# Designing a minibinder for a DinB-like protein

The target is a DinB-like domain-containing protein from the Terrabacteria group.

Target sequence: MRVWLHRWEGDEQGWSAWSLDHLGFATWAPSRTEVLKRVPVKYGEYRLWLEQCGAGTSVEEAGAVEVVEEIIGDEVAFQDDLAPATAEEVSRCIHLLQCTRRGLLEAVAPLSDDVLDWDPPYRRFAPFAWWKSVRQVVEHVALTEVGYYLPSVGWRPAFHPQALREMAWQDQLRVSRQETLRFLEELSSSSDRARVRETDEVWSVRKVLRRLVWHERLHWKSIRRIVREYDRSHRA

Starting binder sequence: MEEEKFTLEDILYLDFIEYFSIENYLEVLENLAEEAKDPELKEEIAQLAEEIKKDPFIKPSIIIAQLLKIQEKIEEEKEE

Structure prediction before any mutation:
């Protein structure tokens, strides 16, 4: 299995191991050695998720782990992120986003307001990480897509992203995802899929694709953690 | 499903650094202290628990790295 290593600097910390061959796959650990050791187990988890999505792969096991690139910084990009996204990668992104959305909605829809608005006893990893309750995590997912990821490659949303804050959580997710899908459907040419933007951060269409899938799946896990902690804290 | 313990694998579940419950870290340390055989290792665990309680700004990656080292030492105790 090929992996791309990212050592986070600043507030995020630690090491992420990405696979650009497996859209949205990443795992994290505090050290290079530990993150590499975790890749096979986390790939197994990722494969099971793909099977549940009807998006299975012929690659059944991680095999030997090969480091292709290693970068250090905050929001940097791999050299391979700068290549144009393929039409097949865009189509796969759309499919996997249906799966991450289904999982997120299944986790959130049955929740009462008491659970949605519960303030878990979490400390923020950084001052900018304002989301804690399930309702706030859902809002963060929506705002990140249209207020951060899409604009990072120069996409202009049809509305001001802050308008999402005035909506119910169901509408936040629906409205933001409609914009994300419009962006993805307009990536029809190789030049559209090759967009790169370098500021204090480095973003490309290819990087946006992996972050979109990764981010909603990550926060689906976050929500499941919060709900589990609520149940543990409120057992009669 | 009964008596569900919170583990280091539960901390690592998210695949990113966004989960920062001090109570979760302390629960993992308490379970590791019960599992440890070496009194010096039990003291190391107790000291880390006190450091976490006193410092609201300690970086989670530092805590998690120390939890991993403690777990490795406990696994070595089982090897004898």
């Amino acid at each position: 299995m090929r992996v791309w290593l990212h050592r986070w600097e600043g507030d995020e910390q630690g090491w992420s191991a990405w696979s650009l061959d497996h859209l949205g796959f990443a795992t994290w650990a505090p050290s290079r050695t530990e993150v590499l050791k975790r890749v096979p187990v986390k790939y197994g988890e990722y494969r099971l998720w793909l099977e549940q999505c009807g998006a299975g792969t012929s690659v059944e096991e991680a095999g030997a782990v090969e480091v292709v690139e290693e970068i250090i910084g905050d929001e940097v990009a791999f050299q391979d992120d700068l290549a144009p996204a393929t039409a097949e990668e865009v189509s796969r992104c759309i499919h996997l986003l249906q799966c991450t959305r289904r999982g997120l909605l299944e986790a959130v829809a049955p929740l009462s307001d008491d659970v949605l608005d519960w303030d878990p006893p979490y400390r923020r990893f950084a001052p900018f990480a304002w989301w804690k309750s399930v309702r706030q995590v859902v809002e963060h997912v929506a705002l990140t897509e249209v207020g951060y990821y899409l604009p990072s490659v120069g996409w202009r949303p049809a509305f001001h992203p802050q308008a999402l804050r005035e909506m119910a959580w169901q509408d936040q997710l629906r409205v933001s995802r409609q914009e994300t899908l419009r962006f993805l459907e307009e990536l029809s040419s190789s030049s559209d899929r090759a967009r790169v933007r370098e500021t204090d951060e480095v973003w490309s269409v290819r990087k946006v694709l992996r972050r979109l899938v990764w981010h909603e799946r990550l926060h689906w896990k976050s929500i499941r953690r919060i709900v589990r902690e609520y149940d543990r804290s409120h057992r009669a | 499903m009964e008596e569900e313990k919170f583990t280091l694998e539960d901390i690592l579940y998210l695949d990113f650094i966004e989960y920062f419950s001090i109570e979760n870290y302390l629960e993992v340390l308490e379970n590791l202290a019960e599992e440890a055989k070496d009194p010096e290792l039990k003291e190391e665990i107790a000291q880390l628990a006190e450091e976490i309680k006193k410092d609201p700004f300690i970086k989670p990656s530092i805590i998690i790295a120390q939890l991993l080292k403690i777990q490795e030492k406990i696994e070595e105790e089982k090897e004898e």

Every structure and binding outcome described here is a computed prediction, not a measurement.

## The first helix and central loop

The first variant gives the binder glutamate in place of Tyr13, glutamine in place of Leu14 and glycine in place of Glu18. The modelled interface improves, and this becomes the template for further replacements. At the first helix's end, Glu13 trades tyrosine's hydrogen bond to target Arg224 for salt bridges to Arg225 and Arg228. In the following loop, Gln14 hydrogen-bonds to target Ser222, where leucine packed, while position 18 remains marginal. Charge pairing plausibly helps, but the replacements share the credit.

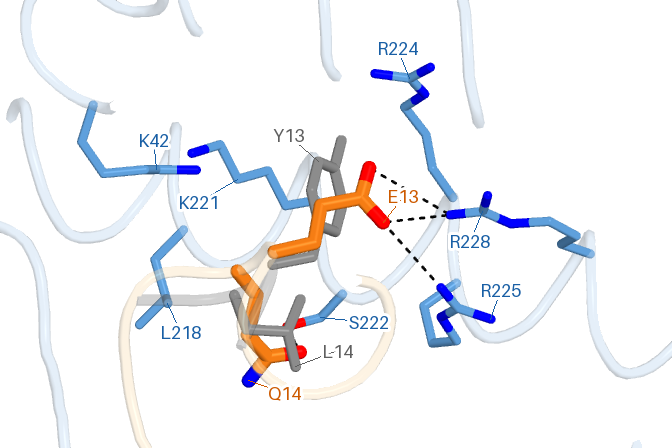
Binder Glu13 and Gln14 near target Lys221, Ser222, Arg225 and Arg228, with old side chains gray, new ones orange and target residues blue. Dashes in these pictures mark polar contacts in a single prediction; the text counts only contacts that most of the models share.

With asparagine in place of Phe16, phenylalanine in place of Tyr19 and aspartate in place of Asn24, the next variant scores far below the template. Phe16 fills a largely hydrophobic pocket formed by target Trp8, Glu12, Trp28, Trp214 and Leu218; asparagine keeps only Leu218 of these. Phe19 lacks tyrosine's hydrogen bonds to the target backbone, and Asp24, though paired with target Arg225, faces like-charged Glu229. Any of these could contribute.

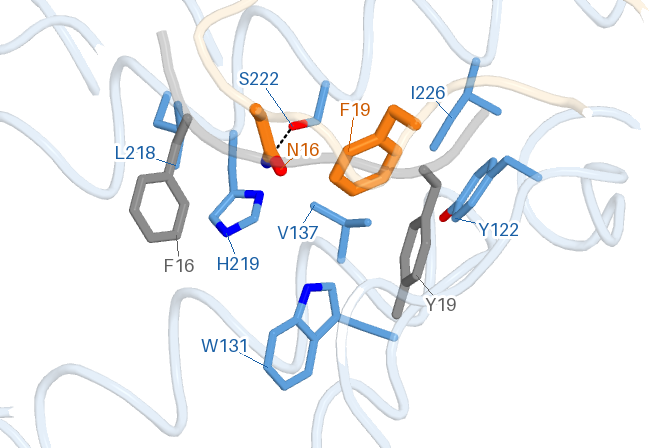
Binder Asn16 and Phe19, shown with target Tyr122, Trp131, Leu218 and Ser222.

Glutamate in place of Phe16, alone, makes the modelled interface deteriorate sharply. The binder shifts, and the carboxylate pairs with target Arg38 and Lys42 as packing against Trp8, Trp214 and Leu218 disappears. Salt bridges apparently cannot compensate for vacating the pocket.

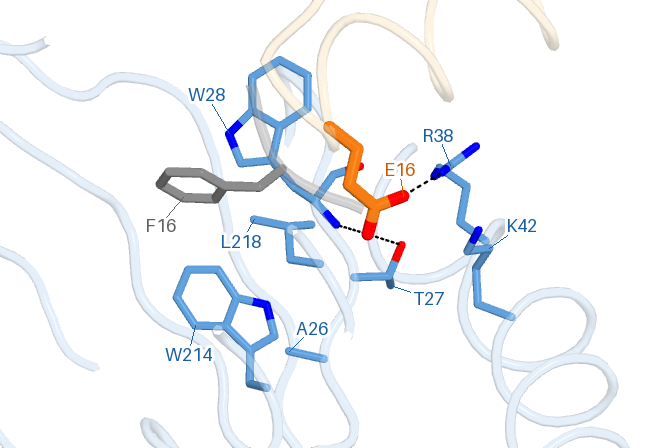
Glutamate in place of binder Phe16, with target Trp28, Arg38, Lys42, Trp214 and Leu218.

## The last helix and its approach

A variant with isoleucine in place of Ala65 scores below the template. Both side chains pack against target Pro30 from the binder's last helix, but the distant salt bridge between binder Asp10 and target Arg225 is lost. The added bulk may disturb how the binder sits.

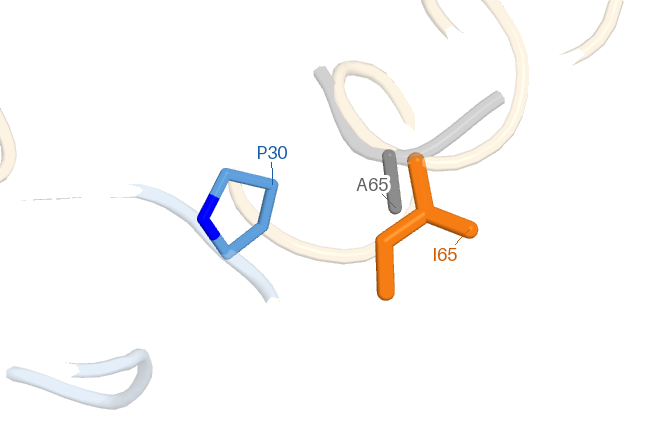
Isoleucine in place of binder Ala65, beside target Pro30.

Further along that helix, asparagine in place of Glu72 improves the modelled interface and is carried into the template. Glutamate has no persistent partner, whereas asparagine hydrogen-bonds to target Glu34. A neutral amide probably suits this acidic neighbour better than another negative charge.

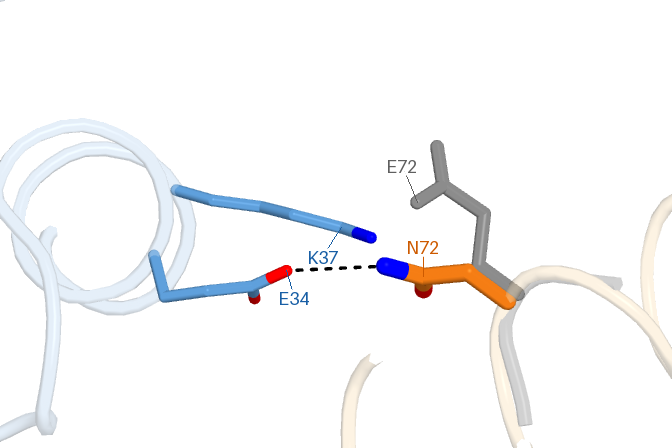
Asparagine in place of binder Glu72, with target Glu34 and Lys37.

Combining methionine in place of Ile58, asparagine in place of Pro60 and leucine in place of Ile64 yields a variant that scores below the template. Met58 preserves a backbone hydrogen bond to target Arg123, and Leu64 still meets target Trp28 and Pro30. Asn60 only grazes target Phe125, against which proline packs. That loss is a possible cause, though it is not isolated.

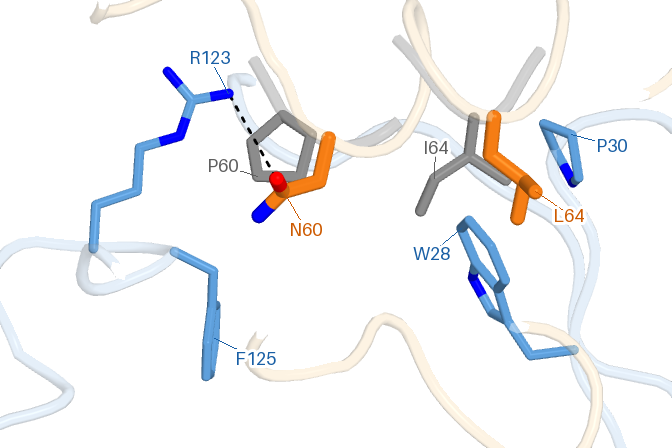
Binder Asn60 and Leu64, with target Trp28, Pro30, Arg123 and Phe125.

## Side chains in and beside the central loop

Aspartate in place of Glu13 leaves the modelled interface about level, so the template keeps glutamate. Backbone hydrogen bonds to target Lys42 and Lys221 persist, while the salt bridge moves from Arg228 to Lys42, near like-charged Glu45. Either acid seems able to find a basic partner.

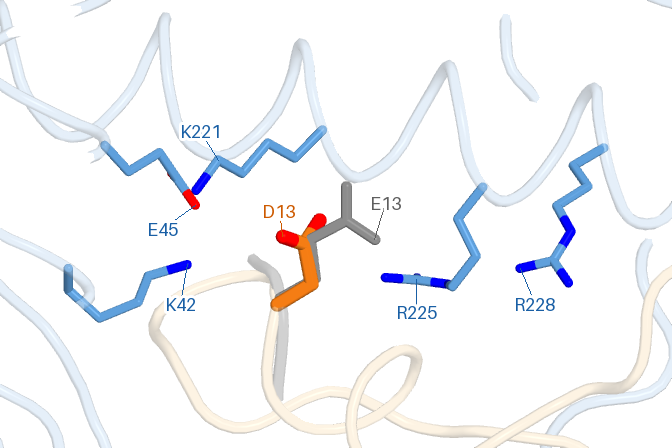
Aspartate in place of binder Glu13, among target Lys42, Glu45, Lys221 and Arg228.

With leucine in place of Phe20, the modelled interface deteriorates. Phenylalanine packs against target Arg225 while its backbone hydrogen-bonds to that of Arg123; leucine only brushes these residues. A flat ring may lie better along arginine and help position the loop.

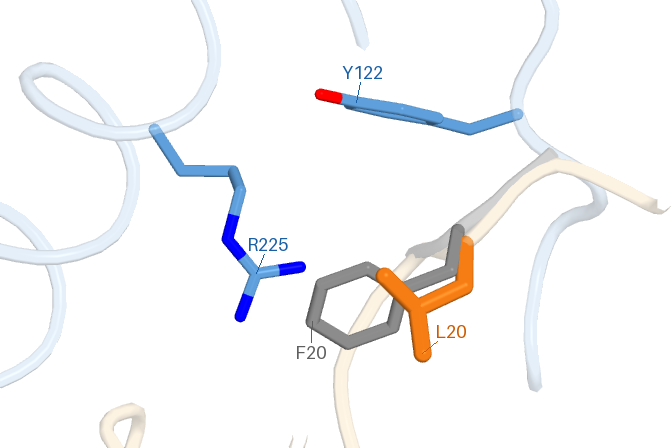
Leucine in place of binder Phe20, with target Tyr122 and Arg225.

The variant with serine in place of Tyr19 scores above the template and succeeds it. Tyrosine packs widely along target residues from Tyr122 to Lys132, hydrogen-bonding to the backbone of Ala129 and Trp131. Serine retains packing against Tyr122 and Arg124 and bonds to the backbone of Phe125. A small hydroxyl side chain may fit this target loop more easily, despite touching less of it.

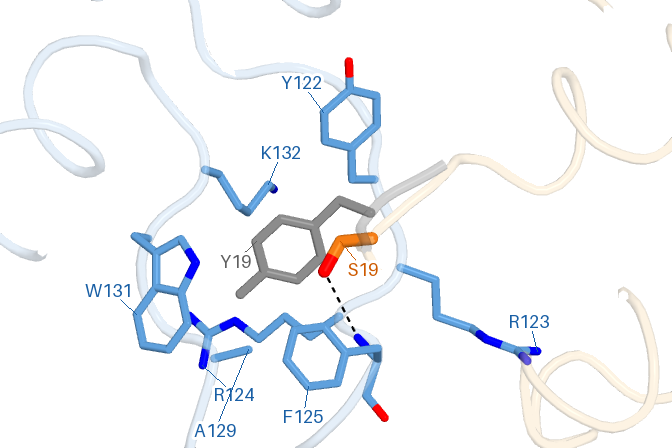
Serine in place of binder Tyr19, with target Tyr122, Arg124, Phe125, Ala129 and Trp131.

## Contacts spread across the binding face

Alanine in place of Phe6, glutamate in place of Pro60 and histidine in place of Leu68 together score far below the template. The prediction settles on no reliable binding position. In the template, Phe6 packs against target Glu229, Pro60 against Phe125, and Leu68 against Pro30 and Glu34. All of these nonpolar supports change at once, so their roles cannot be separated.

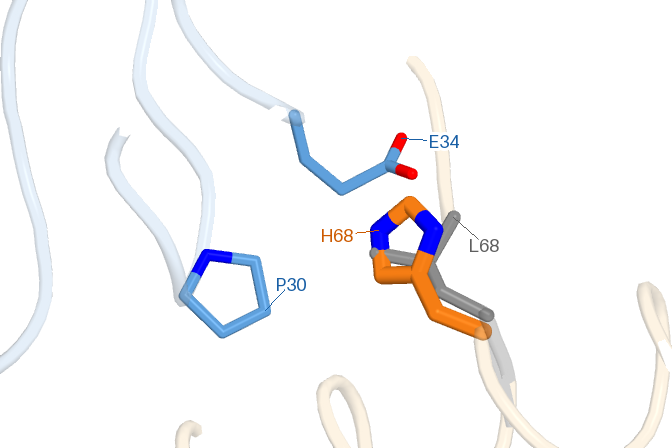
Histidine in place of binder Leu68, with target Pro30 and Glu34.

The modelled interface deteriorates greatly with isoleucine in place of Glu2, alanine in place of Leu12 and asparagine in place of Asp15. Again, the binder's placement is uncertain. Glu2 has no lasting contact, but Leu12 packs against target Trp28 and Arg38, and Asp15 hydrogen-bonds to target Thr27 and pairs with Lys42 and Lys221. Lost bulk at 12 and lost charge at 15 are both plausible causes.

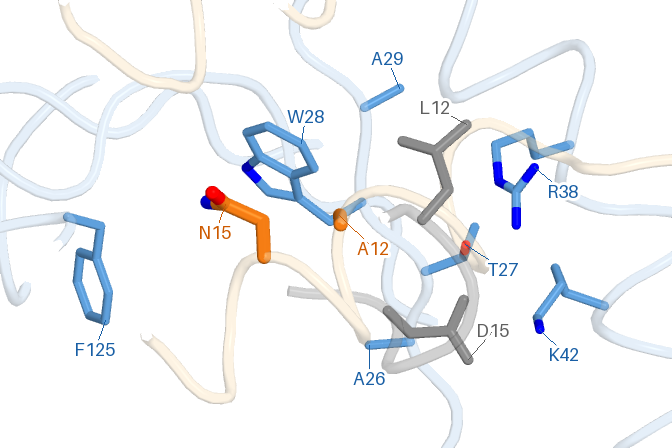
Binder Ala12 and Asn15 laid onto the earlier design's pose, with target Thr27, Trp28, Arg38 and Lys42.

Another variant carries glycine in place of Phe16, tyrosine in place of Phe20 and aspartate in place of Glu27, and scores far below the template. Tyr20 preserves the contacts with target Arg123 and Arg225, and Asp27 keeps the salt bridge to target Arg232. Glycine leaves the pocket nearly empty, making it the likeliest cause, consistent with the other replacements at 16.

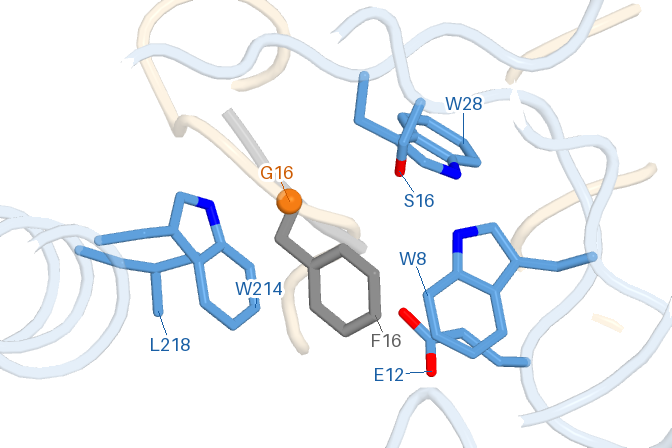
Glycine in place of binder Phe16, with target Trp8, Trp28, Trp214 and Leu218.

Tyrosine in place of Glu13 restores the starting residue, and the modelled interface deteriorates severely, with no dependable placement of the binder. Tyrosine cannot form glutamate's salt bridge to target Arg228. Alongside the tolerance of aspartate, this suggests that the present template relies on negative charge here.

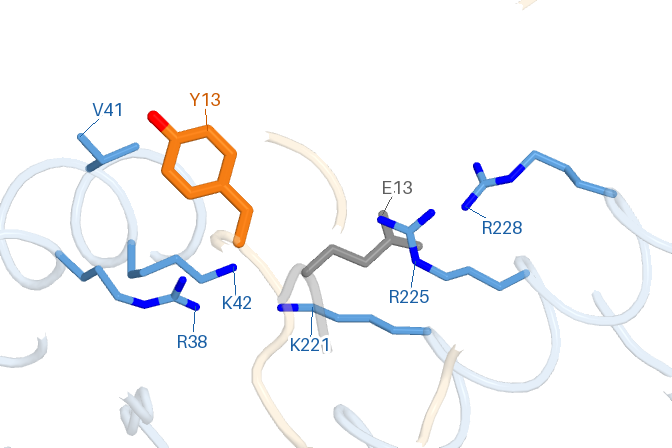
Tyrosine in place of binder Glu13, with target Lys42, Lys221, Arg225 and Arg228.

## Around target Trp28 and the binder's amino terminus

Methionine in place of Ile64 scores far below the template. It still packs against target Trp28 and Pro30, but binder Leu12 loses Trp28, and binder Glu4 and Glu9 lose their salt bridges to target Arg235 and Arg38. Isoleucine's particular shape may keep neighbouring contacts aligned, although the local packing alone does not explain so large a drop.

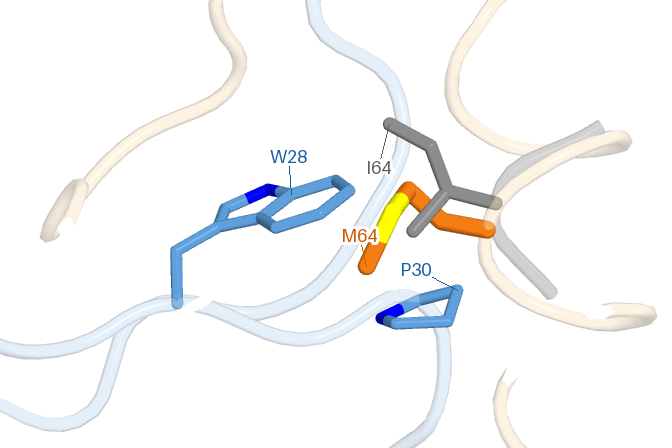
Methionine in place of binder Ile64, beside target Trp28 and Pro30.

With tryptophan in place of Glu2, the modelled interface is essentially unchanged, and the template stands. Neither residue holds a contact from the binder's amino-terminal loop, so the large ring appears to have nothing to work with.

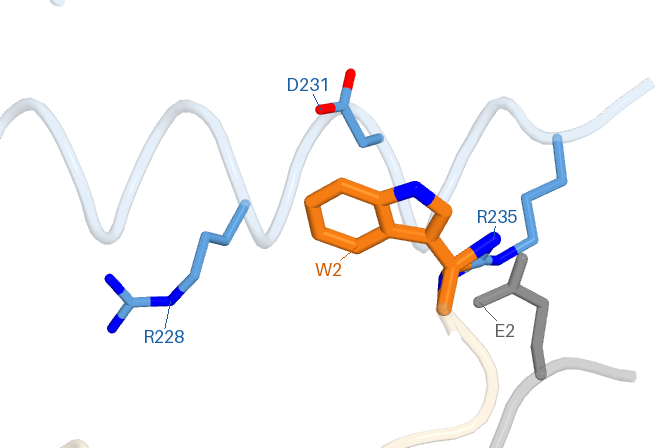
Tryptophan in place of binder Glu2, with the old binder laid onto the new pose near target Arg228, Asp231 and Arg235.

Proline in place of Ile17 makes the modelled interface deteriorate. This central loop position keeps target Trp28 and Phe125 but loses Glu12, while binder Leu12 and Phe16 both lose their packing against Trp28. Proline's constrained backbone may reshape the loop around that tryptophan.

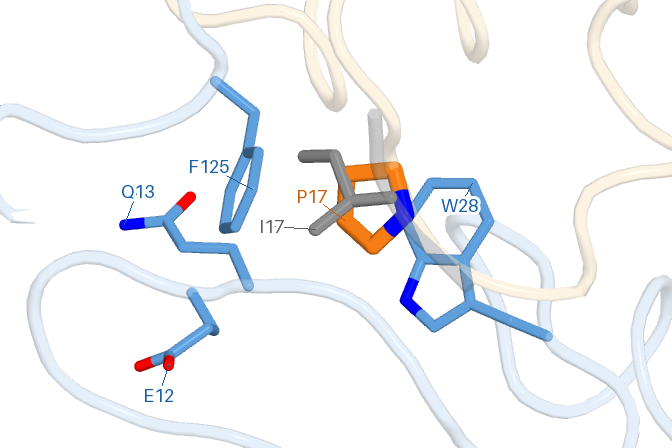
Proline in place of binder Ile17, with target Glu12, Trp28 and Phe125.

## The assembled interface

The best design carries Glu13, Gln14, Gly18, Ser19 and Asn72. It scores far above the starting binder, and its interface is predicted with confidence.

Final binder sequence: MEEEKFTLEDILEQDFIGSFSIENYLEVLENLAEEAKDPELKEEIAQLAEEIKKDPFIKPSIIIAQLLKIQNKIEEEKEE

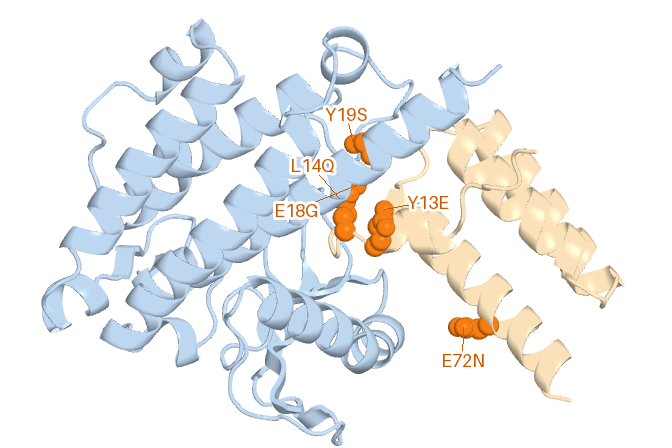
The whole final complex, with the target pale blue, the binder pale orange and side chains that differ from the start as orange spheres.

The predictions favor a hydrophobic centre: binder Phe16 in the target's tryptophan-lined pocket, Ile17 and Ile64 against target Trp28, and small Ala65 against target Pro30. Around it, they favor an acid at binder position 13 among the target's basic residues, an aromatic ring at 20 against target Arg225, serine at 19 beside the target's Tyr122 loop, and a neutral amide at 72 facing target Glu34. Binder Phe6, Leu12, Asp15, Pro60 and Leu68 seem worth retaining, although they were changed only in combinations.

The replacements to avoid, by these predictions, are small or polar residues at binder position 16, tyrosine at 13, proline at 17, leucine at 20, methionine at 64 and isoleucine at 65.